# Editing a minibinder against a mealybug phosphatase

A cysteine sits on a helix of our target, flanked by an isoleucine and a tyrosine, with loops running nearby. The protein is magnesium-dependent phosphatase 1-like isoform X1 from Planococcus citri, possibly just one domain of it. Facing it is a 63-residue minibinder. Every structure and outcome here is a model's prediction, untested at the bench.

The target sequence: MSYNEKLIVFDLDYTLWPLHVDECATPFSTNQQNRAVMDNFGRVCYLYSDTLKILSFLKKKNYTIAIASRAENICGSYQLLQLFGIADYFRYKEIYPGSKVQHFTVLRAKSNVDYKDIIFFDNDGRNIRDVQKLGVNCVLLTEEISFKFILSILNPKKKK

The starting binder: MTKEEFIQFLSFAEKSFRMNLRLLAEQAGHFSEEDLIKQAKKLYKGFERRVRAIKKRYREENQ

Predicted complex (target, then binder):
């Protein structure tokens, strides 16, 4: 099976899950009876409905997947990834505050994937504007991420 | 929230801040010293926000 040379990069907050990690009380935990993930104030955290399906599909198709997140609560972000059971999907996890230009500079260096072969999904237009200047294929999310939408972006027939 | 819980939540916020600084330093091989300082200042501001949220919750639950 051929290796895909593209790198697929996701933002976290309001891209893969409907929350801001920096507004949660940490540490996070799992309710033992129903396995719900909660912050330390007892507020329930969950992934968007299609997040798992999308990551599983990309992994099955041998895409390399990474995170570019501006979260200030770096350890909280790692903990959520682990508690949701999605941490191992991501080959690279660039999680720290600041402009995502830095995140993508590091991702290019670590992955050796040219910017033109990177696809980036983010719900924040500021990040899209900054990162597209590098030559990254940026996709602004205006709605909750869905499997159908991801397929439409990755399907060469739709790119015409 | 009890006073004991309030103190515990403050302790969690402080420990999280220290861990986040360590993780930043470990990941920042491509950062200039100037950029690392800017990032650390953002982590500190995040810590301040979390402390304010804890204080607000304590006040609201005890009034």

Edits are always to the binder. Each candidate is compared with the parent sequence, meaning the best design so far.

## S16K and L23A

We begin with S16K and L23A, and predicted affinity worsens greatly. In the parent's first helix, Ser16 hydrogen-bonds to target Asn73, while Leu23 rests against target Ile74, Cys75 and Tyr78. The candidate has no reliable pose. Lysine may crowd the site and alanine may leave a gap, but we cannot separate the two.

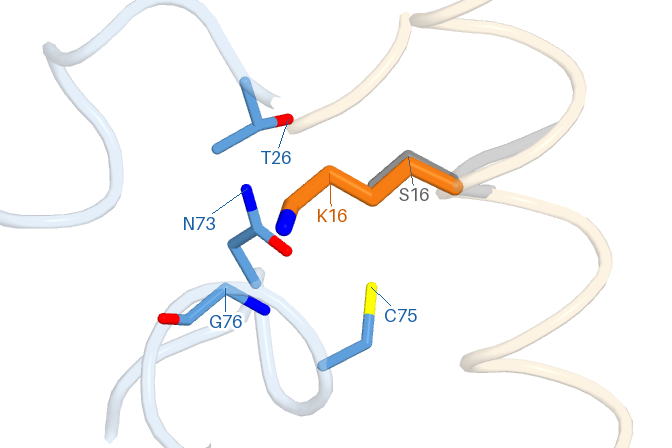
S16K laid onto the parent's pose near target Thr26, Asn73 and Cys75, with the old side chain gray, the new one orange and target residues blue. In every panel, a dashed line is a polar contact in that particular model; the description keeps to bonds found in a majority of the models.

## N20M and R50M

N20M with R50M is likely to be very detrimental to binding. Binder Asn20 hydrogen-bonds to target Asn73 and the backbone of Glu72, Ile74 and Cys75, whereas binder Arg50 only grazes the target. No convincing complex emerges. Methionine cannot reproduce an amide's bonds, making position 20 the natural suspect.

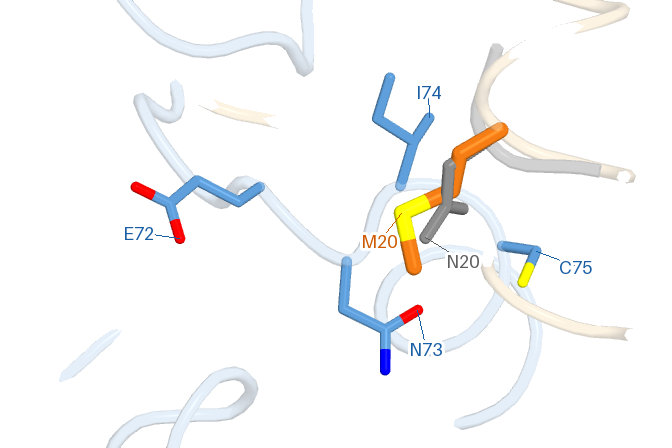
N20M overlaid on the parent's pose beside target Glu72, Asn73, Ile74 and Cys75.

## S16V

The S16V substitution sharply reduces predicted affinity. Valine removes the hydroxyl that bonds to target Asn73 and adds a branch, and the binder's placement becomes uncertain. Perhaps this spot needs something small or polar.

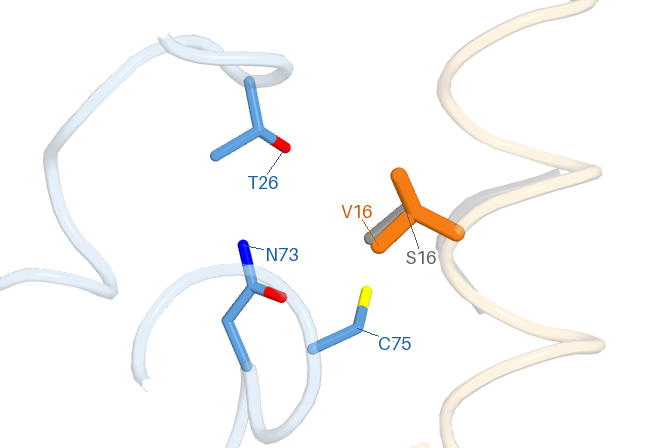
S16V with target Thr26, Asn73 and Cys75.

## Q27H

The binder bearing Q27H is predicted to stick less well than the parent sequence. Gln27, on the first helix, just brushes target Tyr96, and histidine settles against it. However, binder Asn20 loses its bond to the target's Glu72 backbone, so the new packing may come at the expense of fit elsewhere.

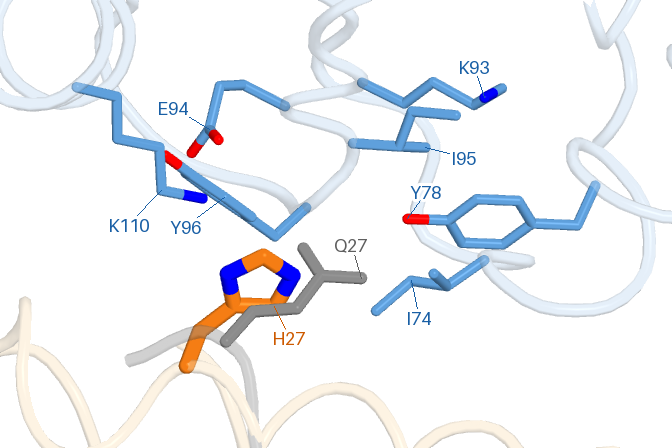
Q27H among target residues including Tyr78, Tyr96 and Lys110.

## F9L and G46A

Now take F9L with G46A: the predicted call is reduced binding. Binder Phe9 lies against target Asn40 and Phe41, but leucine hardly reaches Asn40. Alanine, on the second helix, firms up contact with target Glu72. Elsewhere, binder Phe12 leaves Asn40, Asn20 loses its bond to Asn73, and His30 loses its backbone bond to target Gln102. Either edit could be responsible.

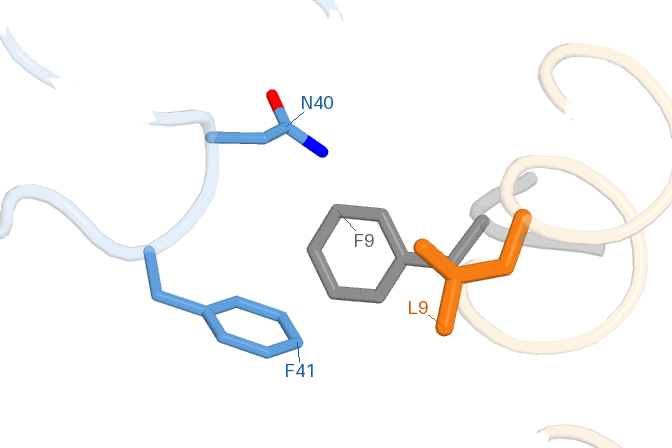
F9L beside target Asn40 and Phe41.

## N20L and R49K

Between N20L with R49K and the parent sequence, the predicted binding advantage goes heavily to the parent. Leucine cannot make Asn20's hydrogen bonds, and lysine alters the reach of the binder's salt bridge from Arg49 to target Glu72. Without a trustworthy pose, we cannot tell whether that bridge survives.

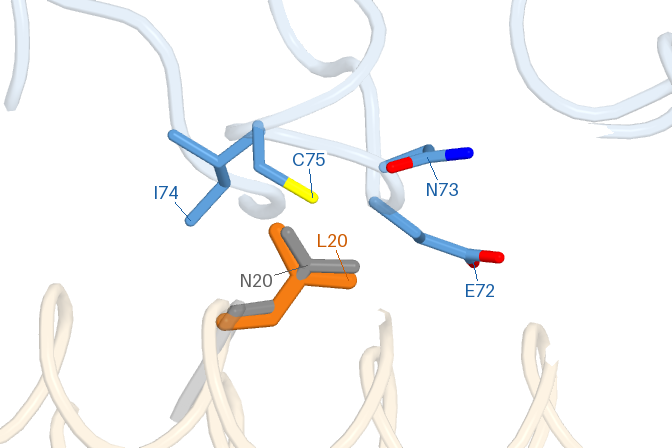
N20L placed on the parent's pose near target Glu72, Asn73, Ile74 and Cys75.

## L23I and R57E

With L23I and R57E, modelled affinity falls steeply. Isoleucine changes the shape presented to target Ile74, Cys75 and Tyr78, while glutamate reverses the charge of binder Arg57, which leans on target Phe41. The candidate finds no clear binding position, and the blame cannot be divided.

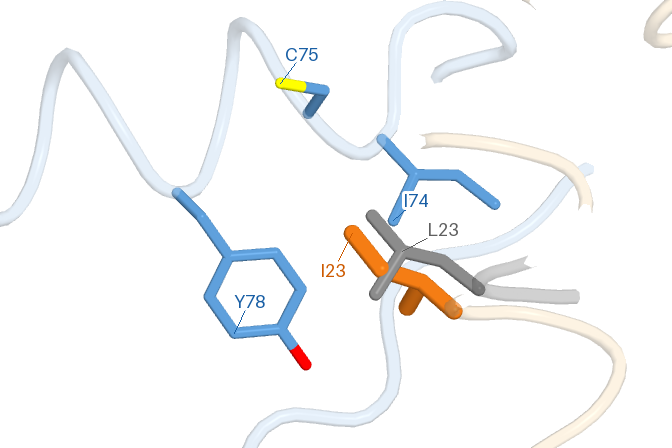
L23I facing target Ile74, Cys75 and Tyr78.

## F31I

F31I is likely to harm binding severely. Phe31 sits in the binder's loop, against target Tyr96 and Gln102. With isoleucine, the model cannot place the binder with confidence, suggesting that a broad, flat ring suits this surface.

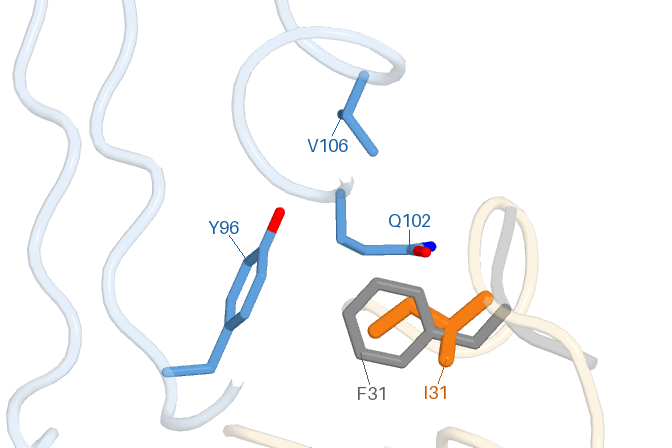
F31I near target Tyr96, Gln102 and Val106.

## K42Y

The K42Y substitution greatly lowers predicted affinity. Lys42, on the binder's second helix, touches target Pro97 and lies near the like-charged target Arg70. Tyrosine removes that charge, yet no dependable pose results. Its rigid ring may be too bulky here.

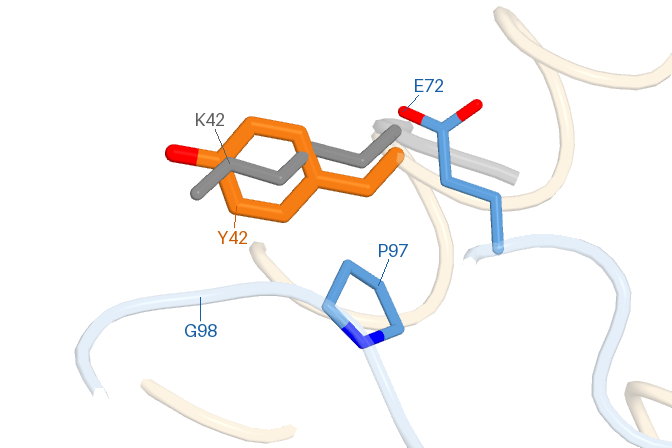
K42Y with target Glu72, Pro97 and Gly98.

## L43R

The binder bearing L43R is expected to stick far worse than the parent sequence. Leu43 nestles against target Glu72 and Pro97. Arginine might in principle pair with the glutamate, but the docking becomes unreliable, perhaps because there is no room for a long, charged side chain.

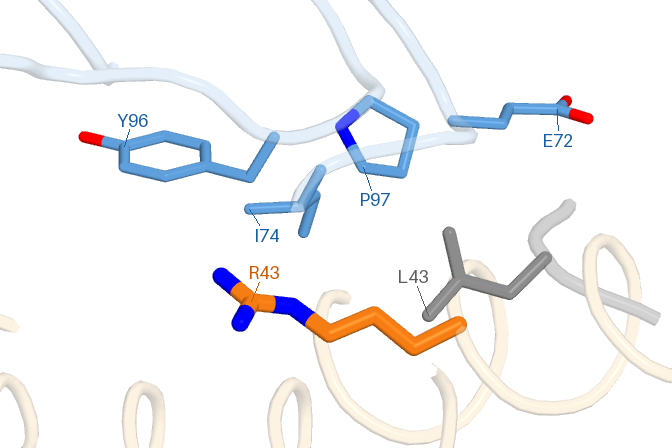
L43R among target Glu72, Ile74, Tyr96 and Pro97.

## F9N and N20L

For F9N with N20L, the prediction is much weaker binding. The pair removes both the ring against target Asn40 and Phe41 and the amide bonded around target Asn73. The pose is unresolved, and neither loss can be weighed alone.

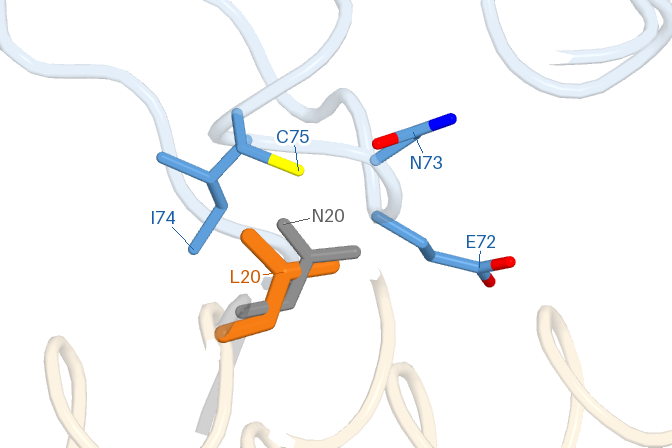
N20L superimposed on the parent's pose at target Glu72, Asn73, Ile74 and Cys75.

## L43V

Set L43V against the parent sequence, and the predicted binding advantage goes strongly to the candidate. Valine keeps contact with target Pro97 but gives up Glu72. Binder Leu24 now meets target Ile74, and binder Asp35 hydrogen-bonds to target Gln102, while His30's backbone bond to it disappears. A shorter side chain may let the helices seat better, which would also fit the arginine result. We carry L43V forward.

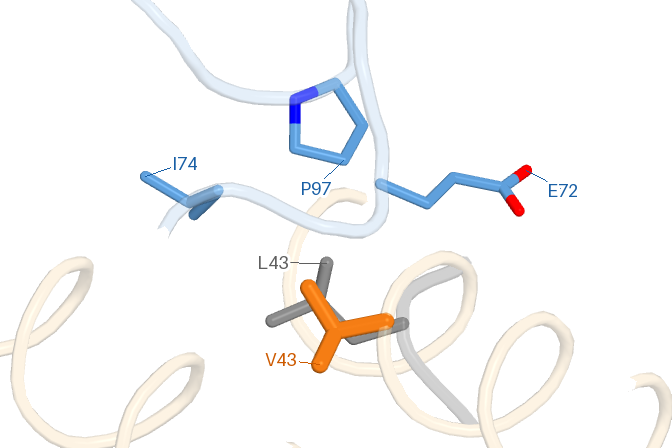
L43V beside target Glu72, Ile74 and Pro97.

## M19V and K42R

With M19V and K42R, predicted affinity worsens markedly. In the parent, Met19 touches target Cys75 and Lys42 touches target Pro97. The candidate docks differently: its valine meets target Tyr48 and Glu144, and its arginine lies on target Gly42 and Arg43, bonding to the backbone of Phe41 and Gly42. These contacts belong to another pose and do not reveal which edit causes the move.

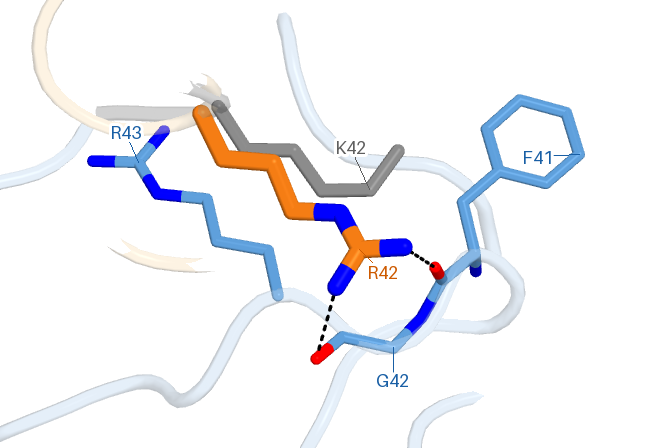
K42R near target Phe41, Gly42 and Arg43, with the old binder laid onto the new pose.

## H30Y and Q39K

H30Y with Q39K is likely to benefit binding. Tyrosine, like the histidine before it, covers target Val106 and Lys110. Gln39, on the second helix, only rests on target Pro97 in this parent. Lysine keeps that contact, adds target Tyr96, and hydrogen-bonds to the Pro97 backbone and Gln102. Its reach plausibly helps, though tyrosine's larger ring may contribute too. Both edits join the parent sequence.

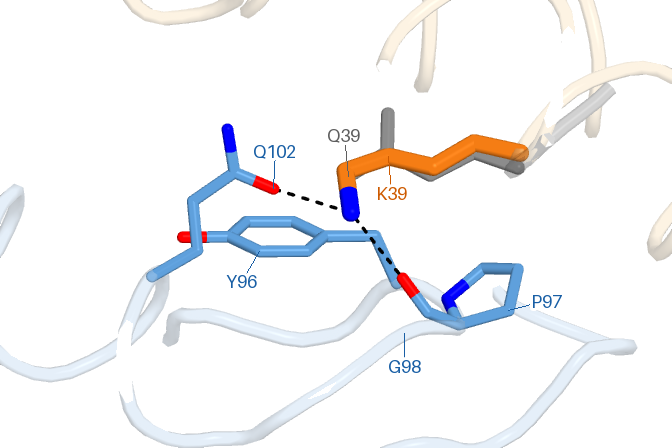
Q39K with target Tyr96, Pro97, Gly98 and Gln102.

## S16V and Q27H

The S16V and Q27H substitutions together cut predicted affinity sharply. Binder Ser16 now only skims target Thr26 and Cys75, and valine presses on Cys75. Histidine trades Gln27's hydrogen bond to target Lys110 for packing on Tyr96. Each edit has already fared poorly alone. Since Ser16 no longer bonds to Asn73, its small size may be what counts.

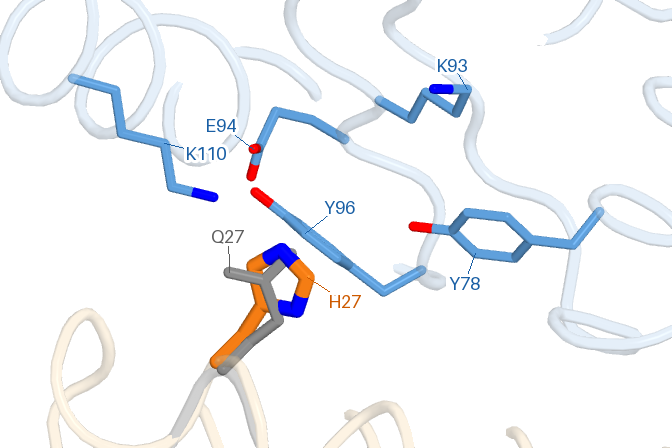
Q27H near target Tyr78, Tyr96 and Lys110.

## D35P

The binder bearing D35P is predicted to stick much less well than the parent sequence. Asp35, on the second helix, hydrogen-bonds to target Gln102. Proline cannot make that side-chain bond and may distort the helix. The model offers no credible complex.

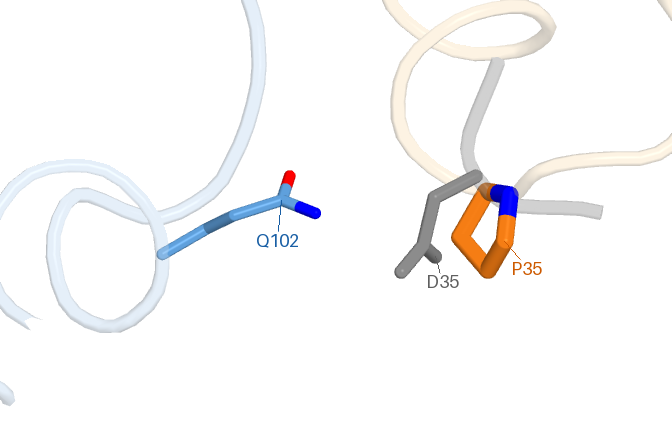
D35P mapped onto the parent's pose beside target Gln102.

## N20F

Turning to N20F, the predicted call is a large loss of binding. The ring retains contact with target Ile74 but forfeits the bonds to Asn73 and the Ile74 and Cys75 backbone. Binder Phe12 picks up target Thr26, Cys75 and Gln79, while binder Phe9 leaves Asn40 and Phe41, and Leu23 leaves Cys75. This single edit supports the inference that nonpolar side chains cannot replace the amide.

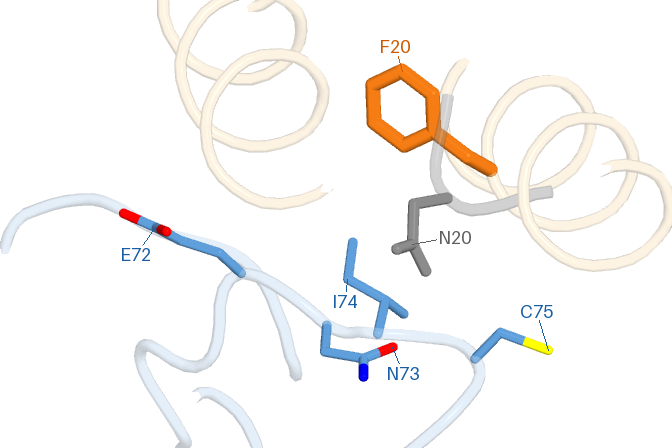
N20F against target Glu72, Asn73, Ile74 and Cys75.

## K42D

K42D versus the parent sequence is roughly a tie in predicted binding. Both side chains touch target Glu72 and Pro97, although aspartate brings a like charge near Glu72. A positive charge therefore seems dispensable here, and the trouble with tyrosine may be shape. The parent stays.

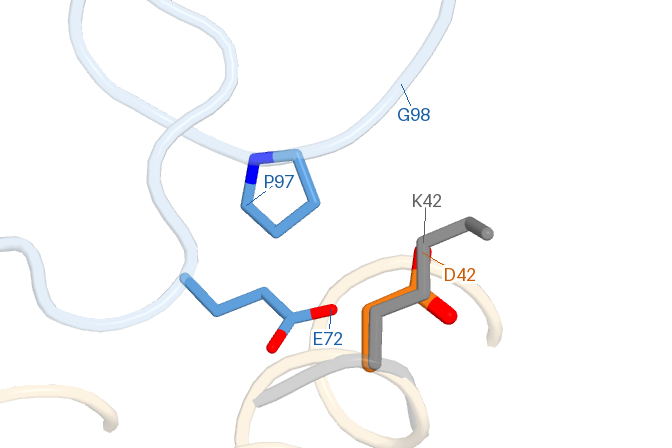
K42D beside target Glu72, Pro97 and Gly98.

## What this target wants

The best design carries H30Y, Q39K and L43V. It is predicted to bind far better than the start, with a confidently modelled interface.

Its sequence: MTKEEFIQFLSFAEKSFRMNLRLLAEQAGYFSEEDLIKKAKKVYKGFERRVRAIKKRYREENQ

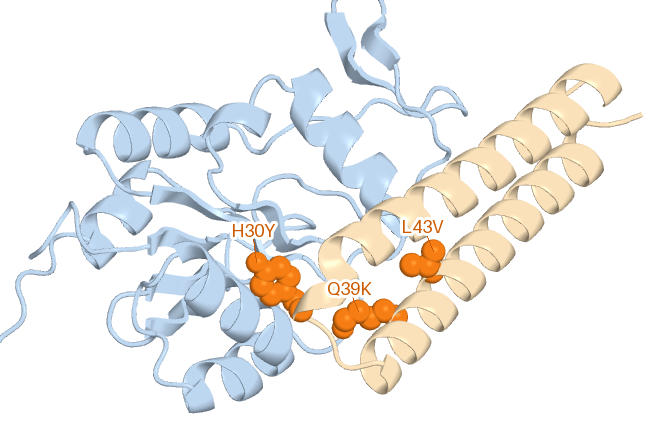
The whole final complex, with the target pale blue, the binder pale orange and the side chains that differ from the start as orange spheres.

On the binder's first helix, the predictions favor Asn20, bonded to target Asn73 and the neighboring backbone, along with a small residue at 16 and glutamine at 27, reaching target Lys110. Binder Met19, Leu23 and Leu24 cover the target's Ile74, Cys75 and Tyr78 patch, while Phe9 and Arg57 meet target Phe41, though none of these is edited alone.

Around target Tyr96, Pro97 and Gln102, the predictions favor an aromatic ring at binder position 31, a hydrogen-bonding aspartate at 35 and a compact, nonpolar valine at 43. Binder Tyr30 and Lys39 are supported as a pair. Binder Arg49 keeps its salt bridge to target Glu72, and position 42 accepts lysine or aspartate.

The modelled results argue against nonpolar residues at binder position 20, valine at 16, histidine at 27, isoleucine at 31, proline at 35, tyrosine at 42 and arginine at 43. Above all, they disfavor added packing that costs the hydrogen bonds around target Asn73.